How does a protein get a grip on a surface where grease and charge sit side by side? That was the problem posed by YxlF, a putative ABC transporter ATP-binding protein, whose largely helical site mixed nonpolar side chains with arginines and carboxylates. Every structure and outcome here was computed, and none was tested at the bench.

The target sequence was: MPAIEIVGLRKSYGTFDAVRDVSFAVEPGRVVGLLGPNGAGKTTTLNVLLGLASASAGTATIQGSPYAALEKPGQVVGALLDAGGLHPGRSGRDHLRVLATAAGIGGRRVDEVLALVGMDRAADRRVRTYSLGMRQRIGLAAALLGDPQVLVLDEPANGLDPAGMRWMREVLRSFADAGGAVLLASHVLAEVTQVADDLVVIGQGQVIADGPLTDLVRGESLEDFYLNLTAETEGVR

The starting binder, a nanobody, was: QVQLVESGGGLVQAGGSLRLSCAASGSNAKPLLRGWYRQAPGKQRELVAAIDIGDVIYYADSVKGRFTLSRDNAKNTVYLQMNSLKPEDTAVYYCNVILRRTYWGQGTQVTVSS

Predicted complex (target, then binder):
């Protein structure tokens, strides 16, 4: 059974079709990269999957259920969508404590996820003093708080230095190798190809290509593959 | 399930050496952290040495220069080489591995006689 399954997904806002027809699956133990230019439908697809928006048609399920039907969704799926959820006057530990209390999760788990992301020593400093990398680590700790089987990340490496990017890739790879499922959205080919098992290329709200990364590369330049696939669809709007 | 097997403890005279090992099984995933903690009688468990997923190694100040942490990823094993041992190093040493959760070994006794 796929950990994430999206079938015939459509999402429209009036006459604008943000997602026209998106279908793909993420299996346990796999990292799937959702790759496409900004405006291609990536964030809308993730928002529907995570119950932040309703589908106009089709289905999106996590572990066989729509997000809205999950009793304790944070114990099934963890999400890192953007860095803009942290109060600058609050410490990283206090942020996680608020989330844990709301979810009925004990303080031992807060300490555990801080250790998981290497923020246990810096957790008591105020977020205003954090680098972007430290904020992203707290965001990932929040996503892991409920000990989920599935991670959904929107542009998680955006703005990180090379060491932070490598760390993020290694963590996602480790999560998948432990049997978890990872859906990673990005517009940057190089970020995706360094960690993904499978690629889903999206343009103008539609899946253009998908499959194992190794099958989608037929030469030395995956960049040319991506540019060729997306150039045709961008001209249709 | 993740299983941790510790070995290498024992009794040694001050100034001597021991090598601890911890083999992990039950997961193919690279740990986010691997290392050693210790707990002396009547004291809290404290960090001795650890290596994170980015290969950064951390040591407690009390063991820097005397203890060396290393690993063999093919065997999913982490090692702690303990040299110039002192009586105050006497403790139960616990292997610690962090994946999606924190895992602890059963502990191995290290006793340093004066």
């Amino acid at each position: 059974m796929p950990a994430i399954e999206i079938v015939g997904l459509r999402k429209s806002y009036g006459t604008f079709d943000a997602v026209r027809d998106v279908s793909f699956a993420v299996e346990p133990g796999r990292v799937v990269g959702l790759l496409g230019p900004n405006g291609a439908g990536k964030t809308t697809t993730l928002n529907v999957l995570l119950g932040l928006a309703s589908a106009s048609a089709g289905t999106a399920t996590i572990q066989g259920s729509p997000y809205a039907a999950l009793e304790k969704p944070g114990q099934v799926v963890g999400a890192l969508l953007d860095a803009g959820g942290l109060h600058p006057g609050r410490s990283g530990r206090d942020h996680l404590r608020v989330l844990a209390t709301a979810a009925g999760i004990g303080g031992r788990r807060v300490d555990e996820v801080l250790a998981l992301v290497g923020m246990d020593r810096a957790a008591d400093r105020r977020v205003r003093t954090y680098s972007l990398g430290m904020r992203q680590r707290i965001g990932l700790a929040a996503a892991l708080l409920g000990d989920p089987q599935v991670l959904v990340l929107d542009e998680p490496a955006n703005g990180l230095d090379p060491a932070g990017m490598r760390w993020m890739r290694e963590v996602l790879r480790s999560f998948a190798d432990a049997g978890g499922a990872v859906l990673l959205a990005s517009h940057v080919l190089a970020e995706v190809t360094q960690v993904a098992d499978d690629l889903v290329v999206i343009g103008q709200g539609q899946v253009i290509a998908d499959g194992p990364l190794t099958d989608l590369v037929r030469g030395e330049s995956l960049e040319d593959f991506y540019l060729n696939l997306t150039a045709e669809t961008e001209g249709v709007r | 399930q993740v299983q941790l097997v510790e070995s290498g403890g024992g009794l040694v005279q001050a100034g001597g050496s021991l090598r601890l090992s911890c083999a992990a099984s039950g997961s193919n995933a690279k740990p986010l952290l691997r290392g050693w903690y210790r707990q002396a009688p009547g004291k809290q468990r404290e960090l001795v040495a650890a290596i994170d997923i980015g290969d950064v190694i951390y040591y407690a100040d009390s063991v820097k220069g005397r203890f060396t942490l290393s690993r063999d990823n093919a065997k999913n094993t982490v090692y702690l080489q303990m040299n110039s041992l002192k009586p105050e190093d006497t403790a139960v040493y616990y292997c610690n591995v962090i994946l999606r959760r924190t895992y602890w070994g059963q502990g191995t006794q290290v006793t340093v006689s004066s």

Numbering runs sequentially along each chain, with no antibody scheme. At the outset, the binder's CDR1 lay against the target's Leu116, Ser174, Asp177 and Ala178, CDR2 against Glu170 and Val171, and CDR3 reached Glu112, Leu116, Asp147 and Phe175. Each trial mutated the best design so far, which I'll call the parent.

We begin with G54V and I98M, under which the predicted interface became much stronger. In CDR2, Gly54 had only grazed the target's Arg166, whereas valine packed against Arg166, Trp167 and Glu170. In CDR3, methionine kept isoleucine's contact with Leu116 and added Ala115. Both plausibly buried more surface, though I can't divide the credit. Both were carried forward.

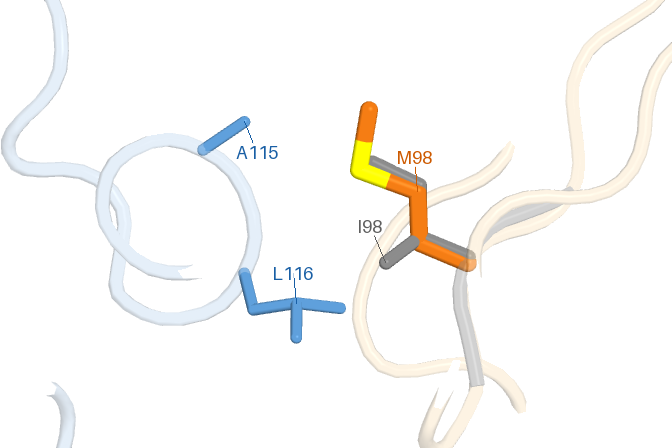
I98M beside the target's Ala115 and Leu116, with the old side chain gray, the new one orange and target residues blue. These views use one predicted model apiece and draw its polar contacts as dashes; the text follows the consensus of the predictions, so the two can differ.

The L32F and T102D variant was predicted to perform far worse than the parent. Leu32 in CDR1 had rested on the target's Leu116 and Val171, and Thr102 in CDR3 had hydrogen-bonded to Glu112. The variant could not be placed with confidence. A rigid ring may have fitted poorly, or aspartate may have repelled Glu112.

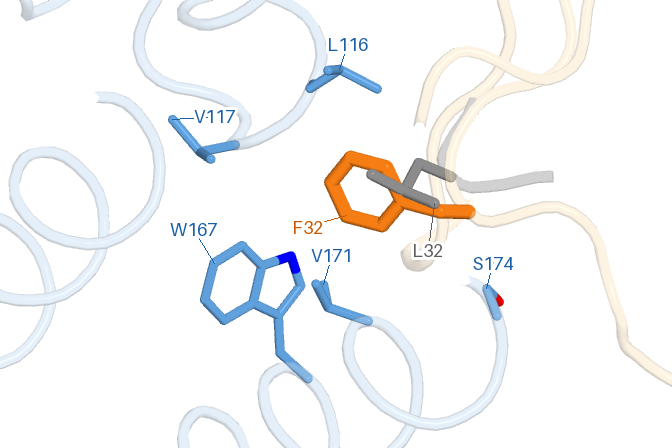
L32F with the target's Leu116, Trp167, Val171 and Ser174.

Next came L33Y and I53R, which greatly destabilized the modelled complex. Leu33 in CDR1 had brushed the target's Ala115, and Ile53 in CDR2 had packed on Glu170 and Val171. No reliable pose emerged. Arginine might seem a natural partner for Glu170, but both replacements were larger, so crowding was a possibility.

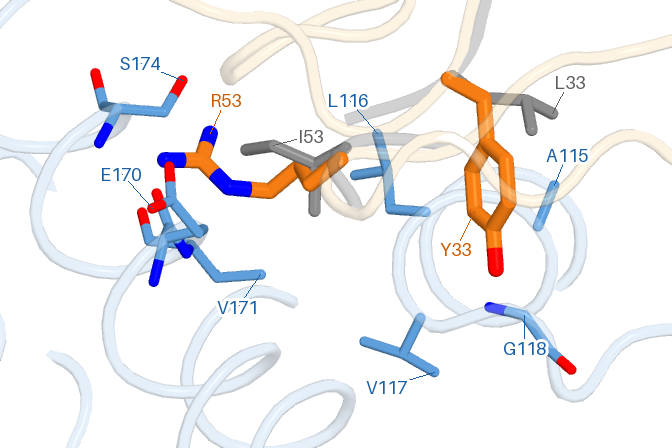
I53R and L33Y, overlaid on the earlier design's pose, near the target's Ala115, Leu116, Glu170 and Val171.

According to the prediction, the I53V and R100P variant bound better than the parent. Valine still packed on the target's Glu170, though it lost Val171. In CDR3, Arg100 had made a salt bridge to Asp147 and hydrogen bonds to that loop's backbone. Proline gave these up, kept the backbone bond to Arg109 and the Phe175 contact, and gained Leu144. Perhaps a compact ring suited that nonpolar patch and stiffened CDR3. The pair entered the parent together.

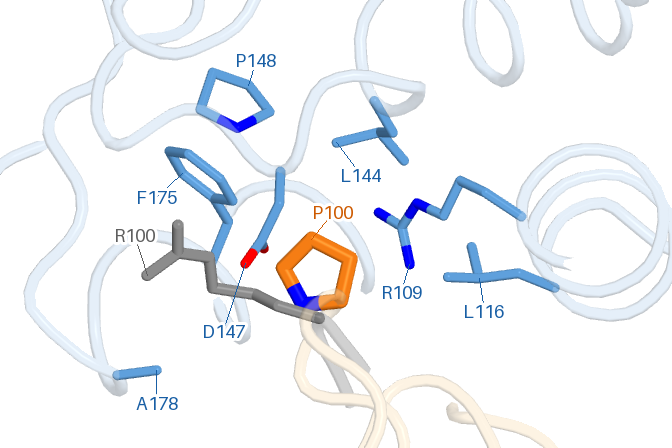
R100P among the target's Arg109, Leu144, Asp147 and Phe175.

For L33T and R101K, the computed effect on binding was strongly unfavorable. The binder's residue 33 shifted from the target's Ala115 to Leu116. In CDR3, Arg101 had held Asp147 through packing, a salt bridge and a backbone hydrogen bond, while lysine hardly reached it. I suspect the same charge could not replace arginine's broad guanidinium group, although threonine may have contributed.

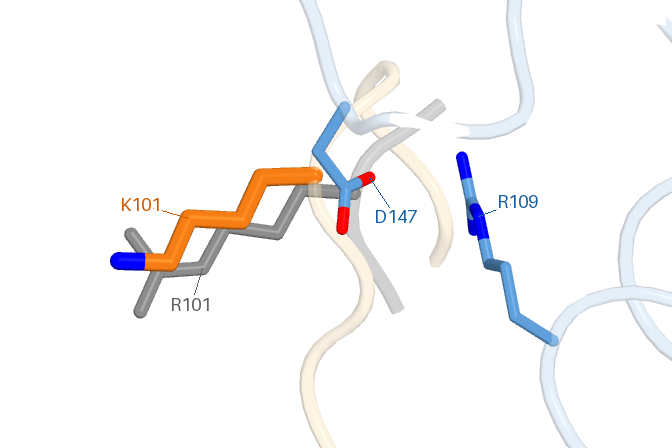
R101K with the target's Arg109 and Asp147.

When L33M and V54G were modelled, they appeared to impair binding severely. Met33 touched the target's Leu116 as well as Ala115, but glycine surrendered most of valine's packing on Arg166, Trp167 and Glu170. That lost cover was the likelier cause.

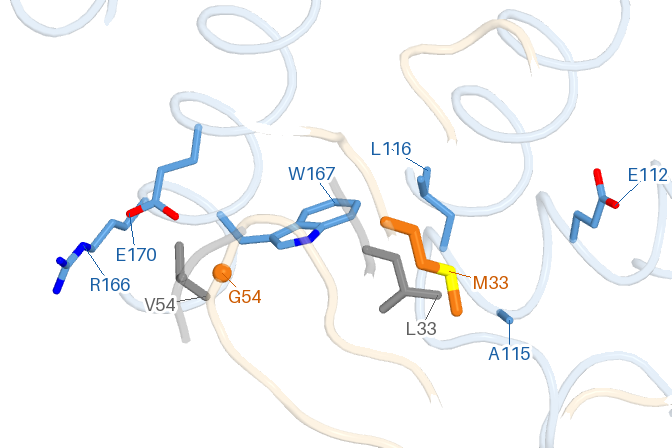
V54G and L33M with the target's Ala115, Leu116, Arg166, Trp167 and Glu170.

Under K30A and L33K, both in CDR1, the predicted interface became much weaker. Alanine preserved Lys30's backbone hydrogen bond to the target's Ser174, and Lys33 exchanged packing on Ala115 for a hydrogen bond to its backbone. These modest changes didn't clearly explain so large a drop.

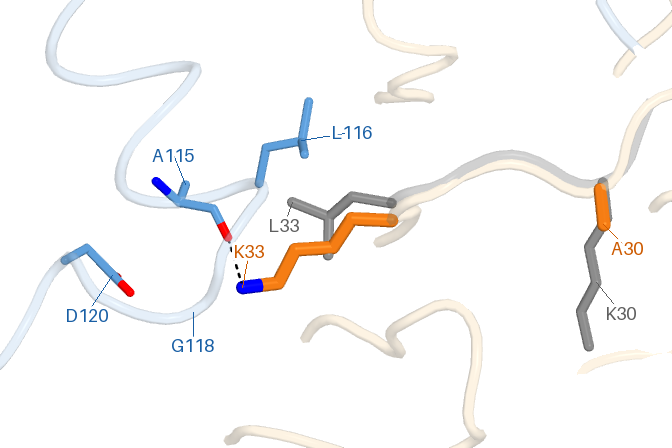
L33K and K30A, shown with the target's Ala115, Leu116 and Asp120.

The Y58W and M98K variant fell far short of the parent in the prediction. Tyr58 in CDR2 had packed and hydrogen-bonded with the target's Arg121, while Met98 lay on Glu112 and Leu116. No trustworthy pose remained. Tryptophan lacked the hydroxyl, and lysine brought charge toward a leucine, so either could have mattered.

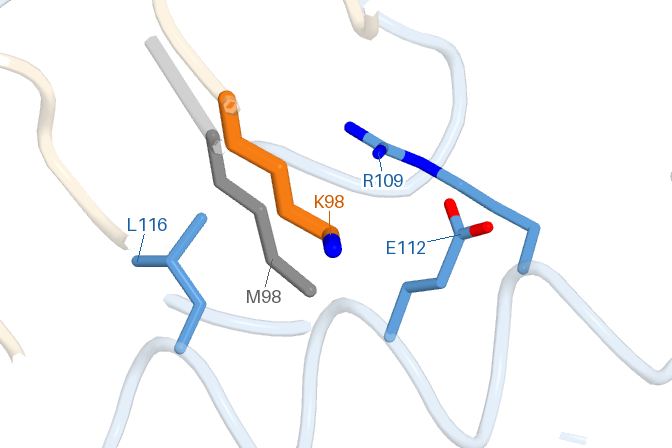
M98K near the target's Arg109, Glu112 and Leu116.

D52Y with M98I sharply destabilized the computed complex. Asp52 in CDR2 had only skimmed the target's Trp167, and Met98 had covered Glu112 and Leu116. The variant's placement was uncertain. Isoleucine had been accommodated in the starting design, which cast some suspicion on the bulky tyrosine without isolating it.

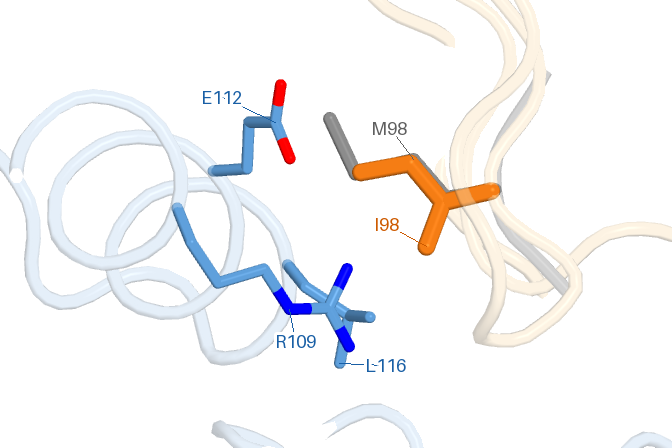
M98I near the target's Arg109, Glu112 and Leu116.

V54Y, on its own, was predicted to bind far worse than the parent. Tyrosine still packed on the target's Arg166 and Glu170, but traded packing on Trp167 for a bond to its backbone. Across the interface, despite some new contacts, the binder's Pro100 and Arg101 lost their backbone hydrogen bonds to Arg109 and Asp147. Taken with glycine, this suggested that position 54 needed a modest side chain, and that a large one shifted the whole binder.

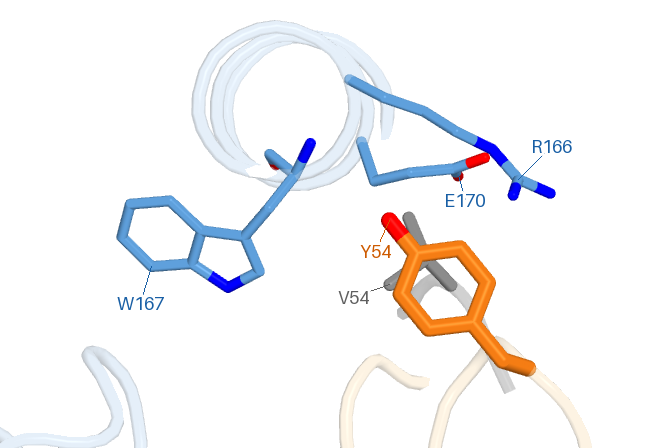
V54Y against the target's Arg166, Trp167 and Glu170.

For A29V and Y58Q, the computed effect was about neutral. In CDR1, valine packed on the target's Asp177 and Ala178, just as alanine had. Gln58 left Arg121 for the backbone of Ala115. The binder's Arg101 lost its salt bridge while Met98 and Trp104 gained packing, so the changes may have cancelled. The parent stayed as it was.

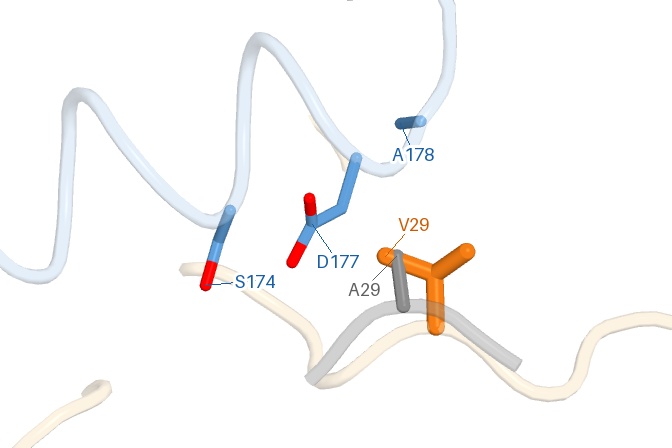
A29V beside the target's Ser174, Asp177 and Ala178.

Modelling L32M indicated enhanced binding. Methionine retained leucine's contacts with the target's Leu116 and Val171 and extended to Ser174 and Phe175. Its unbranched, flexible chain probably followed the surface between those helices more closely. This mutation joined the parent.

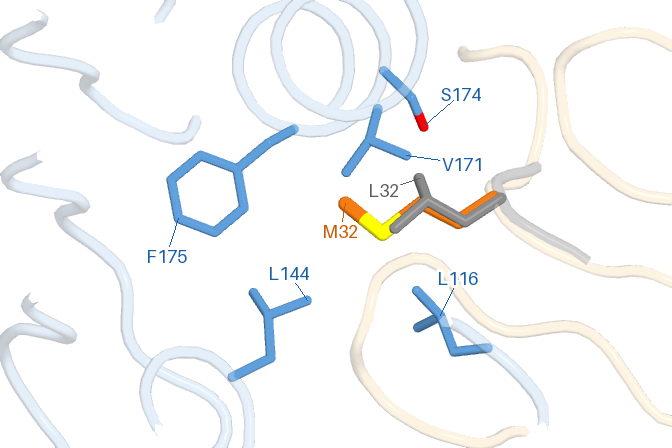
L32M among the target's Leu116, Leu144, Val171, Ser174 and Phe175.

With M32Y and P100L, the predicted interface became much weaker. Tyrosine touched the same four target residues as methionine. Leu100 kept Phe175 and gained Ala178, but lost Leu144 and the bond to Arg109, and the binder's neighboring Arg101 lost both polar links to Asp147. Either larger residue might have displaced CDR3.

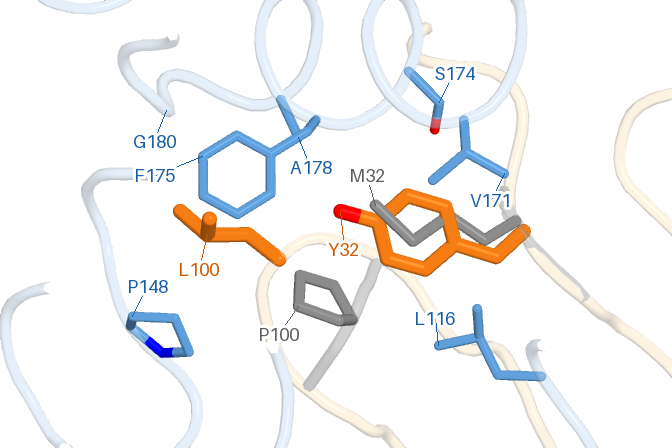
M32Y and P100L with the target's Leu116, Val171, Phe175 and Ala178.

The P31R and Y58F variant was expected to perform far worse than the parent. Pro31 in CDR1 had only light contact with the target's Ser174, and Tyr58 now had no consistent partner. The variant found no dependable pose. The old contacts explained little, though proline may have held CDR1 in shape.

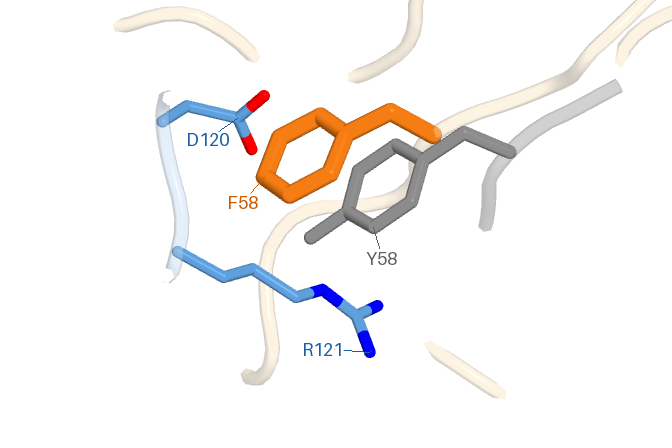
Y58F near the target's Asp120 and Arg121.

V53Y alone heavily destabilized the modelled complex. The binder's valine had been packing on the target's Glu170 and Val171 in this parent, and with tyrosine no convincing pose was found. Since isoleucine and valine had both fitted, while the arginine variant also lost its pose, space here was probably limited.

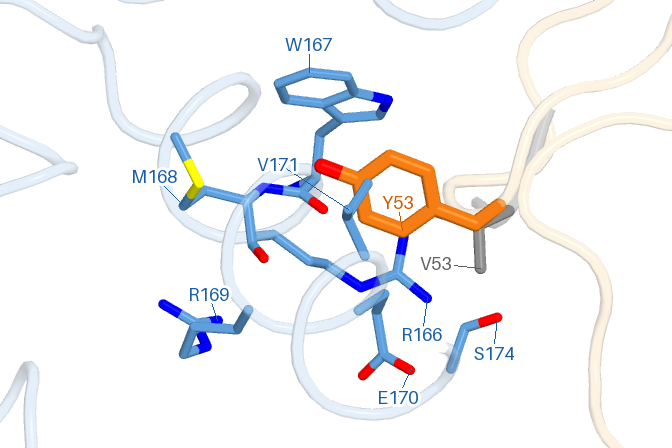
V53Y, superimposed on the earlier design's pose, by the target's Trp167, Glu170 and Val171.

P100D was predicted to bind far worse than the parent. Aspartate packed only on the target's Ala178, giving up Leu144, Phe175 and the bond to Arg109, while the binder's Arg101 again lost its polar hold on Asp147. A carboxylate was presumably unwelcome beside a nonpolar patch and another aspartate, and losing proline may have loosened the loop.

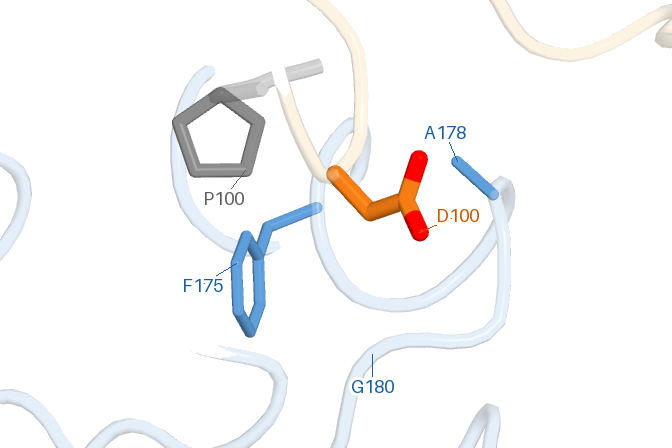
P100D, with the old binder overlaid on the new pose, near the target's Phe175, Ala178 and Gly180.

The best design overall therefore carried L32M, I53V, G54V, I98M and R100P, and its predicted interface was confident and far better than the starting one.

Its sequence was: QVQLVESGGGLVQAGGSLRLSCAASGSNAKPMLRGWYRQAPGKQRELVAAIDVVDVIYYADSVKGRFTLSRDNAKNTVYLQMNSLKPEDTAVYYCNVMLPRTYWGQGTQVTVSS

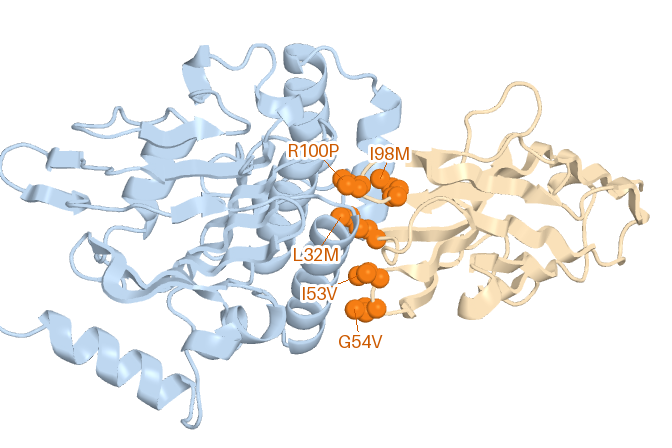
The final complex, with the target pale blue, the binder pale orange and side chains changed from the start as orange spheres.

So what did this target want? The predictions favored flexible nonpolar side chains around its Leu116: methionine at binder position 32, reaching Val171 and Phe175, and probably methionine at 98. They favored small branched residues at 53 and 54 against the helix bearing Trp167 and Glu170, and proline at 100 against Leu144 and Phe175. Around that packing, the best design kept Arg101 on the target's Asp147, Thr102 on Glu112, and framework Asp61 on Arg121.

The predictions argued most directly against tyrosine at binder positions 53 or 54 and aspartate at 100. Aromatics at 32, glycine at 54, lysine at 98 or 101, and every replacement for Leu33 also fared badly, but only in pairs, so those warnings were less certain.